Researcher: The binder, an antibody Fv, covers a mostly helical surface of the bacterial FAD assembly factor SdhE, where acidic side chains lie beside a patch of leucine and phenylalanines.

Target: MTHDDRVKKLRFRAWRRGFRELDLLMGAFADQHLARLDDQGLDAFEALLGENDQDVYAWIIGQSEPPAPFRTEVFDLIRSFRFFARNALGEQGG

Starting design: VH: EVQLVESGGGLVKPGGSLKLSCAASGFTFSDYSMSWVRQTPEKRLELVAHINKKGTKTYYPDTVKGRFTISRDNAKNTLYLQMSSLKSEDTAMYYCTRSLKVTLAPAYWGQGTTLTVSS VL: DIVMTQSHKFMSTSVGDRVSITCKASQDVTIYLAWYQQRPGQSPKLLIYSAISRFTGVPDRFTGSGSGTDFTFTISSVQAEDLAVYYCQQGDTSLFTFGGGTKLEIK

The predicted pose of the binder on its target:
């Protein structure tokens, strides 16, 4: 599987976890940042996709700490991306 | 535990050449991109050269392009900087740096080795 | 090249104060922003990466914020040992660049 093909597969999975808030976050992150990750970064992202959606979301928003295997640079990028996406919108919607 | 030890700095006349070495230990060397970052007497930090994990891609700012060559020997856990056509503006403390695993942020820095280019 | 600008070269503060240092990028670097501390006579040390994430061993009083082109580094309660120069660095490109540094003086 080529790097491009792997990125496309992971983007598709990120959008279709079935948890709306996490799909929007992980999917948008994948669209914008996943292609620049090497295989090690893609492995870390894929590991998060395999975890329970509510647990992952709770880690990202700071309700609980991720277990040690998930305390990765990719997790930190996603958390930073959520913070920036929230700040860029900056308002309540209509 | 992560250790980066630079060597090879010294006093060189303009137009001269010098090769810096960086011995790395405490981590899997081939897993990380590496850089040489210099600090000028004015305390500015400047990337001098960057090299990917495999050593197949190198990056240089225009200020040193064509004069400096970064390389790595993953079998010896050693990073190199070959410098030629040295100028007084190259006078600086040269740091060997290791990036984070995924992001381009120098996370570990050596103690540095000083290059002085003077008549 | 992406130019990183720290508008204040010097800042003076007192122990216990809150201080913020700013950094502006000439282009959108999204989340790829790091902050470094360099104490007198020492090598730079990574404090913050990915704009907001503290590196290993970094005390909670150090925080990062911002996105895109405008970034802020904050020390919530300055300690005497925080006398240092602080640099921002973009890592959006392989030709990464640093800000000019902000020297924090403790009075």
């Amino acid at each position: 599987m080529t790097h491009d093909d792997r990125v496309k597969k992971l983007r598709f999975r990120a959008w279709r976890r079935g948890f709306r808030e996490l799909d929007l976050l992980m999917g948008a992150f994948a669209d914008q940042h996943l292609a620049r990750l090497d295989d090690q970064g893609l492995d870390a992202f894929e590991a998060l996709l395999g975890e329970n959606d509510q647990d992952v979301y709770a880690w990202i928003i700071g309700q609980s700490e991720p277990p040690a295997p998930f305390r990765t640079e990719v997790f930190d990028l996603i958390r930073s991306f959520r913070f920036f996406a929230r700040n860029a919108l900056g308002e309540q919607g209509g | 535990e992560v250790q980066l030890v630079e060597s090879g700095g010294g006093l060189v006349k303009p137009g001269g050449s010098l090769k810096l070495s960086c011995a790395a230990s405490g981590f899997t060397f081939s897993d990380y991109s590496m850089s040489w970052v210099r600090q000028t007497p004015e305390k500015r930090l400047e990337l001098v050269a960057h090299i990917n994990k495999k050593g197949t891609k190198t990056y240089y700012p225009d200020t040193v392009k064509g004069r400096f060559t970064i390389s790595r020997d993953n079998a010896k856990n050693t990073l190199y900087l070959q410098m030629s056509s040295l100028k007084s503006e190259d006078t600086a403390m040269y740091y060997c740096t290791r990036s984070l695993k995924v992001t381009l942020a120098p996370a570990y820095w050596g103690q540095g080795t000083t290059l002085t280019v003077s008549s | 090249d992406i130019v990183m600008t720290q508008s204040h070269k010097f800042m003076s503060t007192s122990v216990g104060d809150r201080v913020s240092i700013t950094c502006k990028a000439s282009q959108d670097v999204t989340i790829y922003l790091a902050w470094y501390q360099q104490r007198p006579g020492q090598s730079p040390k990574l404090l913050i990466y990915s704009a907001i994430s503290r590196f290993t061993g970094v005390p909670d009083r150090f925080t990062g914020s911002g996105s895109g082109t405008d970034f802020t580094f904050t020390i919530s309660s300055v300690q005497a040992e925080d006398l240092a120069v602080y640099y921002c660095q973009q890592g959006d490109t392989s030709l990464f660049t640093f800000g000019g540094g902000t020297k924090l003086e403790i009075k």

Modeller: The structures are computed, as is every judgement that binding rises, falls or holds; nothing is measured. H: and L: mark the heavy and light chains, and target residues have no prefix. Numbering is sequential along each chain. Each step starts from the baseline, the best design so far.

Researcher: In CDR-H3, H:K101 hydrogen-bonds to E73 through its backbone, while L:S53 in CDR-L2 rests against D76. Is H:K101->H/L:S53->A a better, worse or equivalent binder?

Modeller: Equivalent, by prediction, so the baseline stays. Histidine keeps the backbone bond and adds hydrogen bonds to D38 and Q40, and alanine still meets D76. H:K53 loses its own bond to Q40, which may cancel the gain.

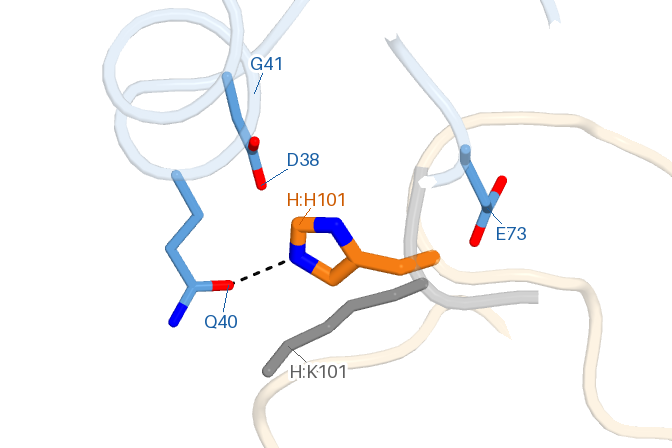
H:K101->H beside D38, Q40, G41 and E73, with the old side chain gray, the new one orange and target residues blue. These views use one predicted model apiece and draw its polar contacts as dashes; the text counts only contacts that most of the models share.

Researcher: L:Y32 in CDR-L1 hydrogen-bonds to H33 and lies against R36 and L77. Framework L:Y49 hydrogen-bonds to D76. Predict the effect of L:Y32->F/L:Y49->R on complex formation.

Modeller: It is predicted to be strongly disfavoured. No reliable binding arrangement emerges, so new contacts cannot be read. Removing both hydrogen-bonding hydroxyls is a plausible cause.

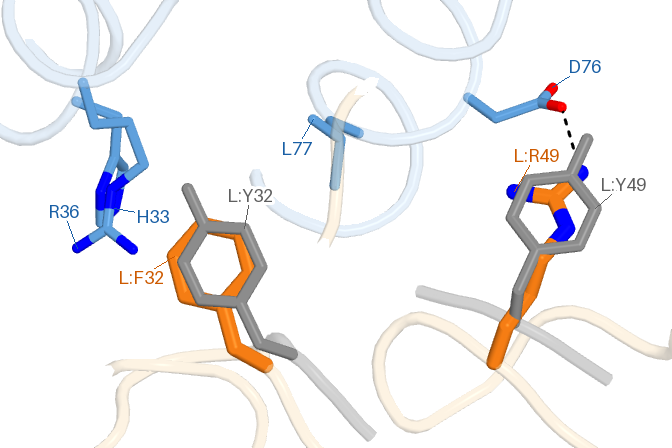
L:Y32->F/L:Y49->R with H33, R36, D76 and L77.

Researcher: H:K53 in CDR-H2 forms a salt bridge with D38 and a hydrogen bond with Q40. H:V102 sits against E73 and V74. Does H:K53->W/H:V102->I do anything to binding?

Modeller: Yes, it weakens predicted binding. Isoleucine keeps valine's contacts and adds G41, but tryptophan only grazes D38. The lost charge pair and hydrogen bond probably outweigh the extra packing.

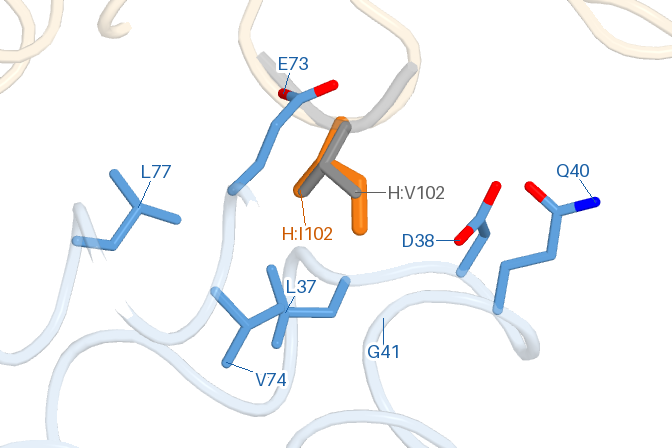
H:V102->I near G41, E73 and V74.

Researcher: H:L100 in CDR-H3 leans on E73, and L:Y49 both touches and hydrogen-bonds to D76. Verdict on H:L100->W/L:Y49->F?

Modeller: Highly detrimental in the prediction, with no dependable placement on the target. Phenylalanine lacks the hydroxyl for D76, and tryptophan may be too bulky, but the effects cannot be separated.

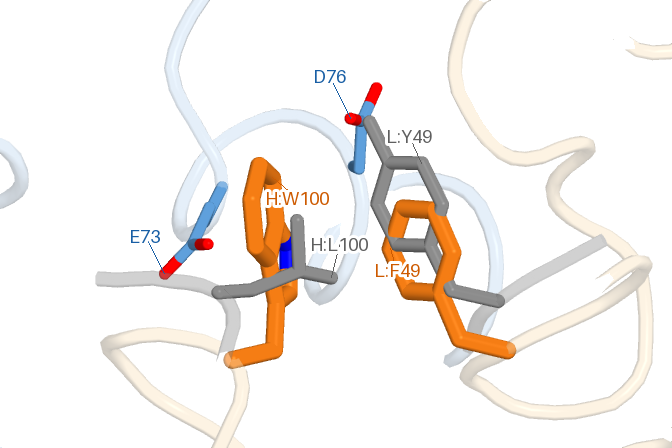
H:L100->W/L:Y49->F with E73 and D76.

Researcher: L:T30 in CDR-L1 contacts H33, and L:A51 in CDR-L2 just brushes S80. Say whether L:T30->S/L:A51->L hurts or helps.

Modeller: It helps predicted binding and becomes the baseline. Leucine reaches F83 and F84, while L:S67 loses contact with F84 and the new serine only skims H33 and F84. Covering two aromatic rings with a nonpolar side chain is the likeliest benefit, though neither mutation appears alone.

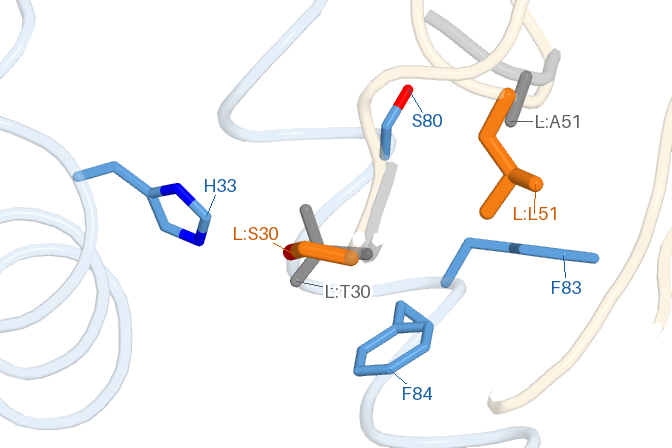
L:T30->S/L:A51->L with H33, S80, F83 and F84.

Researcher: H:T103 in CDR-H3 holds E73 through backbone and side-chain hydrogen bonds and touches L77. L:S53 meets D76. Evaluate H:T103->Q/L:S53->A: better, worse or equivalent?

Modeller: A worse binder, as modelled. Alanine keeps the D76 contact, but glutamine finds no lasting partner. H:K101 gains a salt bridge to D38, while H:K53 loses its Q40 bond and L:Y32 leaves L77. Glutamine may be too long to replace threonine's hydroxyl beside E73.

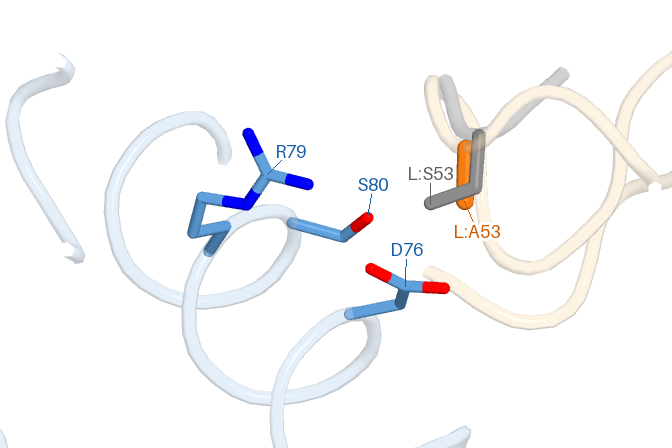
L:S53->A near D76, R79 and S80.

Researcher: H:V102 lies against E73 and V74, and L:D92 in CDR-L3 forms a salt bridge with R36. What does H:V102->K/L:D92->M do to complex formation?

Modeller: It is predicted to be heavily disfavoured. Lysine pairs with D38 and bonds to Q40 but leaves V74, and methionine keeps only the backbone bond to R36. Other light-chain residues gain bonds to R36, while H:K53 loses its Q40 bond and H:L100 leaves E73. The new polar contacts apparently cannot repay the lost salt bridge and packing.

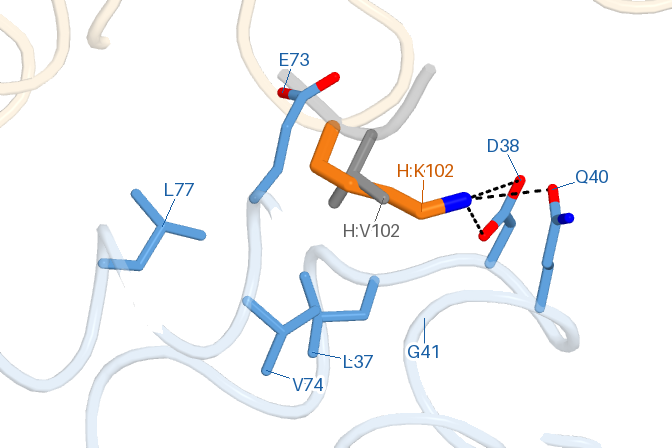
H:V102->K among D38, Q40, G41, E73 and V74.

Researcher: L:I31 in CDR-L1 nestles among H33, L77, S80, F81 and F84, and L:S53 touches D76. Does L:I31->H/L:S53->E affect binding at all?

Modeller: Yes, it is expected to weaken it greatly, and the complex has no trustworthy geometry. Histidine may be too polar for that largely hydrophobic site, and glutamate could repel D76.

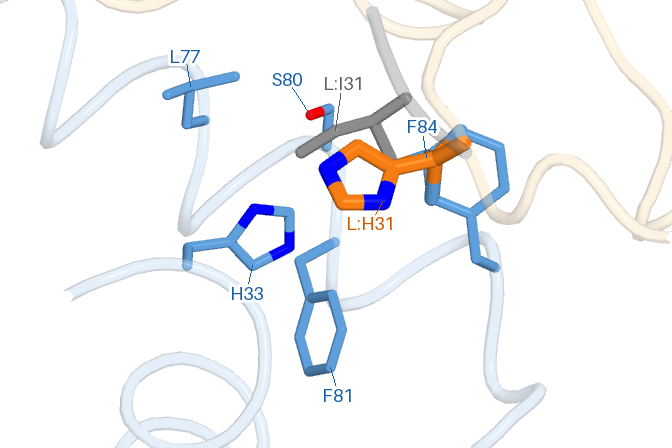
L:I31->H with H33, L77, S80, F81 and F84.

Researcher: H:V102 contacts E73 and V74, while L:Y32 spans H33, R36 and L77. Verdict on H:V102->G/L:Y32->Q?

Modeller: Severely detrimental, as computed, with no convincing bound structure. Glycine removes a side chain and may loosen the loop, while glutamine gives up a broad aromatic face. Either could be costly.

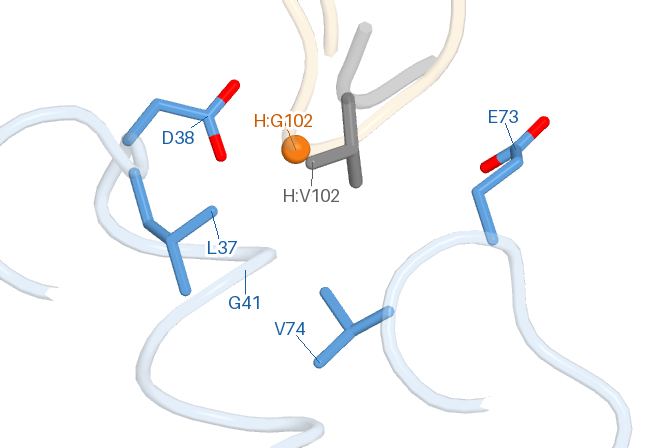
H:V102->G near L37, G41, E73 and V74.

Researcher: H:L100 touches E73, and H:T103 bonds to E73 and meets L77. Does H:L100->Y/H:T103->S hurt or help?

Modeller: Neither, by prediction, so it is not carried forward. Tyrosine still rests on E73. Serine loses L77 but keeps both E73 bonds, and H:V102 trades V74 for R36 and L37. Set beside the glutamine result, this suggests that a short hydroxyl side chain suits H:103.

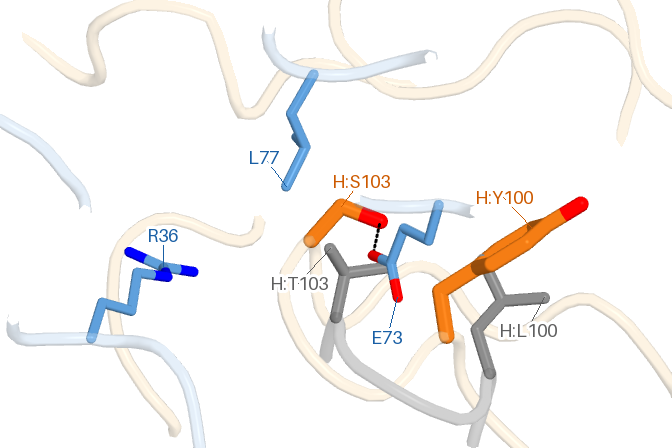
H:L100->Y/H:T103->S with R36, E73 and L77.

Researcher: H:D31 in CDR-H1 hardly reaches Q40. In this baseline, H:K101 lies against Q40 and bonds to E73 through its backbone. Evaluate H:D31->S/H:K101->N.

Modeller: Predicted to be equivalent, and the baseline holds. Serine stays peripheral, and asparagine leaves Q40 but retains the backbone bond. L:Y32 gains a bond to R36 as H:T103 loses L77. Neither original charge seems essential.

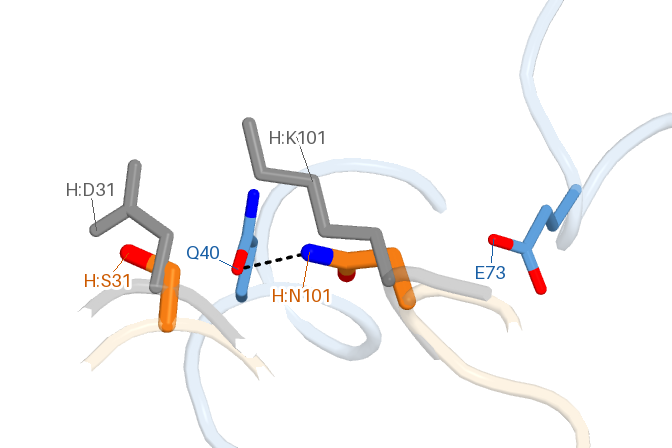
H:D31->S/H:K101->N with Q40 and E73.

Researcher: With H:K101 against Q40 and L:S53 against D76, predict the effect of H:K101->F/L:S53->A on complex formation.

Modeller: It is predicted to be favoured, and both mutations enter the baseline. The new residues keep the same partners, including the backbone bond to E73, so the contacts do not explain the gain. L:S53->A also appears in a neutral step and a losing one, which hints at phenylalanine without isolating it.

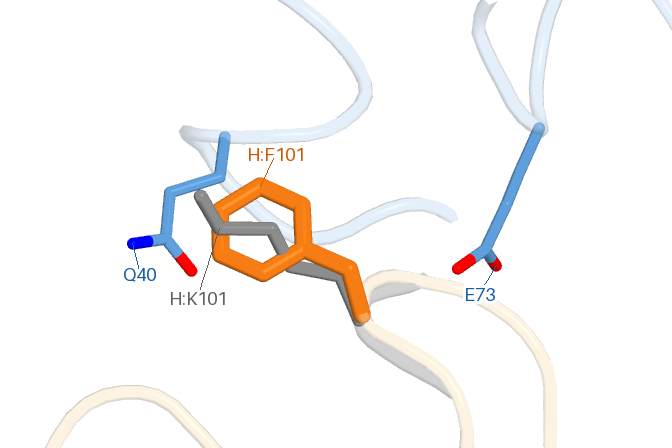
H:K101->F beside Q40 and E73.

Researcher: L:L51 covers F83 and F84, and its neighbour L:I52 touches S80 and F83. Does L:L51->R/L:I52->F change binding?

Modeller: Yes, modelled binding is much weaker. Arginine hydrogen-bonds to S80 and keeps F83 but cedes F84 to L:S67. Phenylalanine adds R79, and framework L:S65 loses F83. A charge beside the aromatic patch may be costly, as may the larger neighbour.

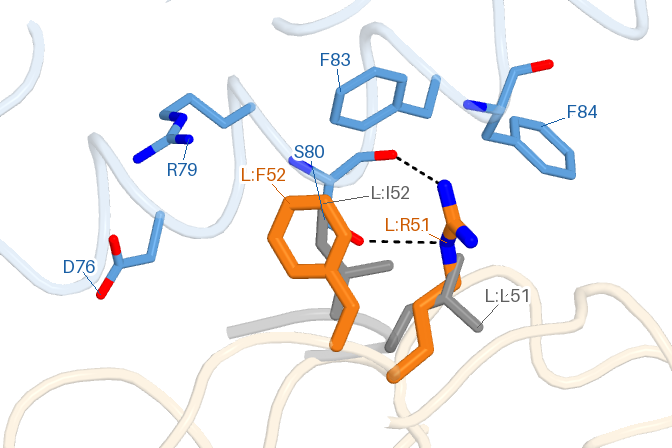
L:L51->R/L:I52->F with R79, S80, F83 and F84.

Researcher: L:Y49 bonds to D76, and L:L51 sits on F83 and F84. Verdict on L:Y49->W/L:L51->H?

Modeller: Predicted to be very detrimental. Tryptophan touches E73 and D76 without the hydrogen bond, and histidine only brushes S80 and F84. H:T103 also loses both bonds to E73, so the damage probably spreads to the heavy chain's hold.

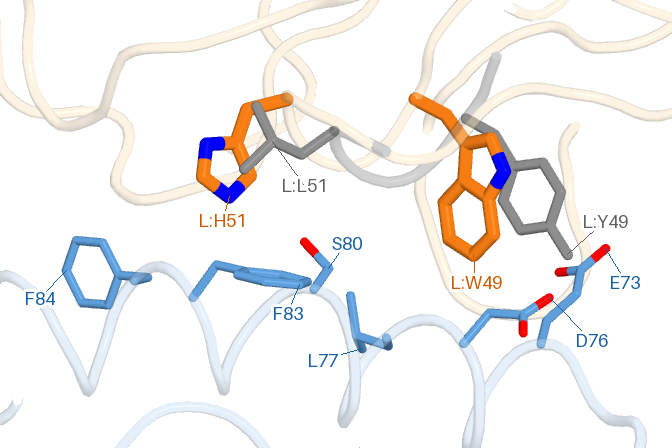
L:Y49->W/L:L51->H with E73, D76, S80, F83 and F84.

Researcher: L:I31 occupies the site around L77, F81 and F84, while L:Y32 now contacts H33 and R36. Say whether L:I31->F/L:Y32->T hurts or helps.

Modeller: It hurts badly in the prediction, leaving the binder's position uncertain. A rigid ring may not fit where isoleucine does, and threonine is probably too short to replace tyrosine's bond to H33.

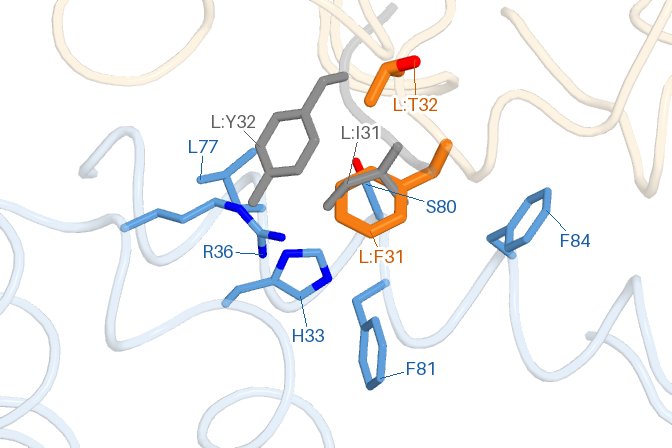
L:I31->F/L:Y32->T with H33, R36, L77, F81 and F84.

Researcher: H:D31 sits at the fringe of Q40, and L:Y49 hydrogen-bonds to D76. Is H:D31->K/L:Y49->L better, worse or equivalent?

Modeller: A worse predicted binder. Lysine remains at the fringe, and leucine makes no consistent target contact. Losing the hold on D76 is the likelier cause.

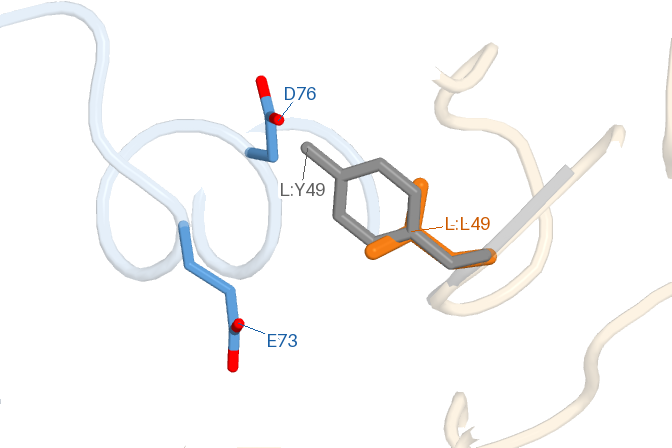
L:Y49->L near E73 and D76.

Researcher: L:I31 touches H33, L77, S80, F81 and F84, and L:Y32 bonds to H33 and rests on R36. Predict complex formation with L:I31->Y/L:Y32->F.

Modeller: It is computed to be strongly disfavoured. Both rings keep their predecessors' packing partners, but the H33 hydrogen bond disappears and L:S65 leaves F83. The missing hydroxyl at L:32 or crowding at L:31 could be responsible, since touching the same residues need not mean fitting equally well.

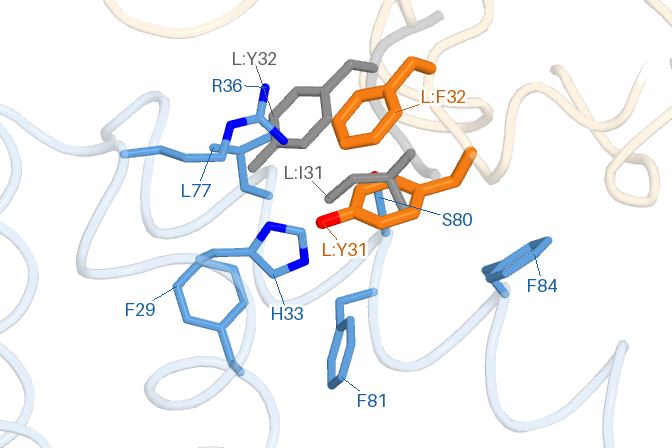
L:I31->Y/L:Y32->F with H33, R36, L77, S80, F81 and F84.

Researcher: H:F101 lies against Q40 with its backbone bonded to E73, and L:S30 skims H33 and F84. Does H:F101->M/L:S30->T do anything to binding?

Modeller: Yes, it strengthens predicted binding and becomes the baseline. Methionine and the restored threonine keep the same contacts, which leaves the gain unexplained. A flexible nonpolar chain might settle better against Q40, but either mutation could contribute.

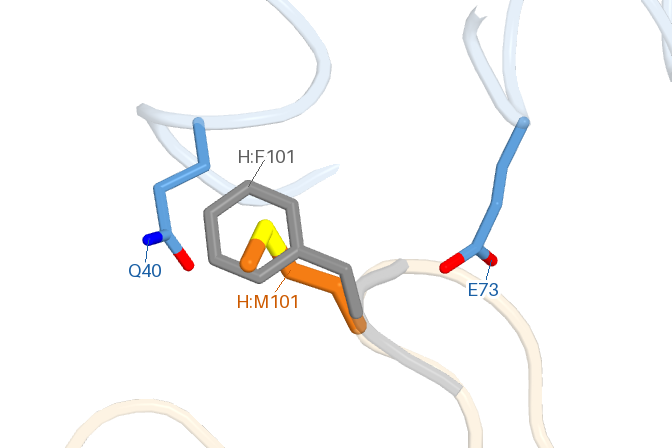
H:F101->M beside Q40 and E73.

Researcher: Which design is best overall?

Modeller: This baseline, which differs from the start by H:K101->M/L:A51->L/L:S53->A. It is predicted to bind far better than the starting design, with a confidently modelled interface.

Final design: VH: EVQLVESGGGLVKPGGSLKLSCAASGFTFSDYSMSWVRQTPEKRLELVAHINKKGTKTYYPDTVKGRFTISRDNAKNTLYLQMSSLKSEDTAMYYCTRSLMVTLAPAYWGQGTTLTVSS VL: DIVMTQSHKFMSTSVGDRVSITCKASQDVTIYLAWYQQRPGQSPKLLIYSLIARFTGVPDRFTGSGSGTDFTFTISSVQAEDLAVYYCQQGDTSLFTFGGGTKLEIK

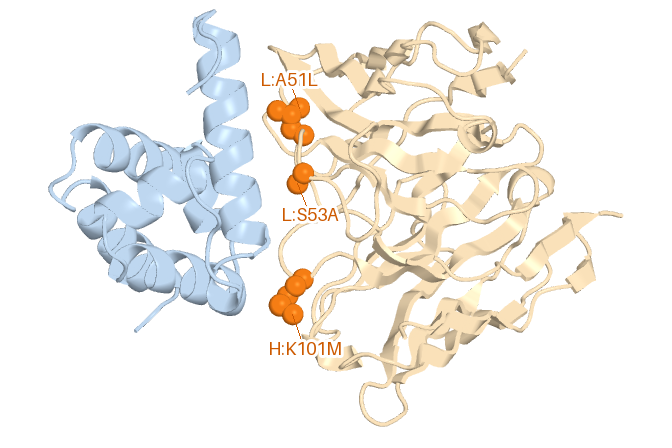
The whole final complex, with the target pale blue, the binder pale orange and side chains that differ from the start as orange spheres.

Researcher: What does this target want from a binder?

Modeller: The predictions favour aliphatic side chains on the hydrophobic patch: isoleucine at L:31 against L77, F81 and F84, leucine at L:51 over F83 and F84, and isoleucine at L:52. Around them, they favour tyrosines at L:32 and L:49, bonding to H33 and D76, and salt bridges from H:K53 to D38 and L:D92 to R36.

In CDR-H3, they favour backbone bonds to E73 from H:101 through H:103, with a compact nonpolar residue at H:102 and a small hydroxyl at H:103. H:101 accepts varied side chains, with methionine in the best design.

Because the mutations come in pairs, individual preferences remain inferences. Still, the predictions argue against rings at L:31, polar or charged residues at L:51, replacing the tyrosine at L:32 or L:49, and giving up an existing salt bridge for extra contacts elsewhere.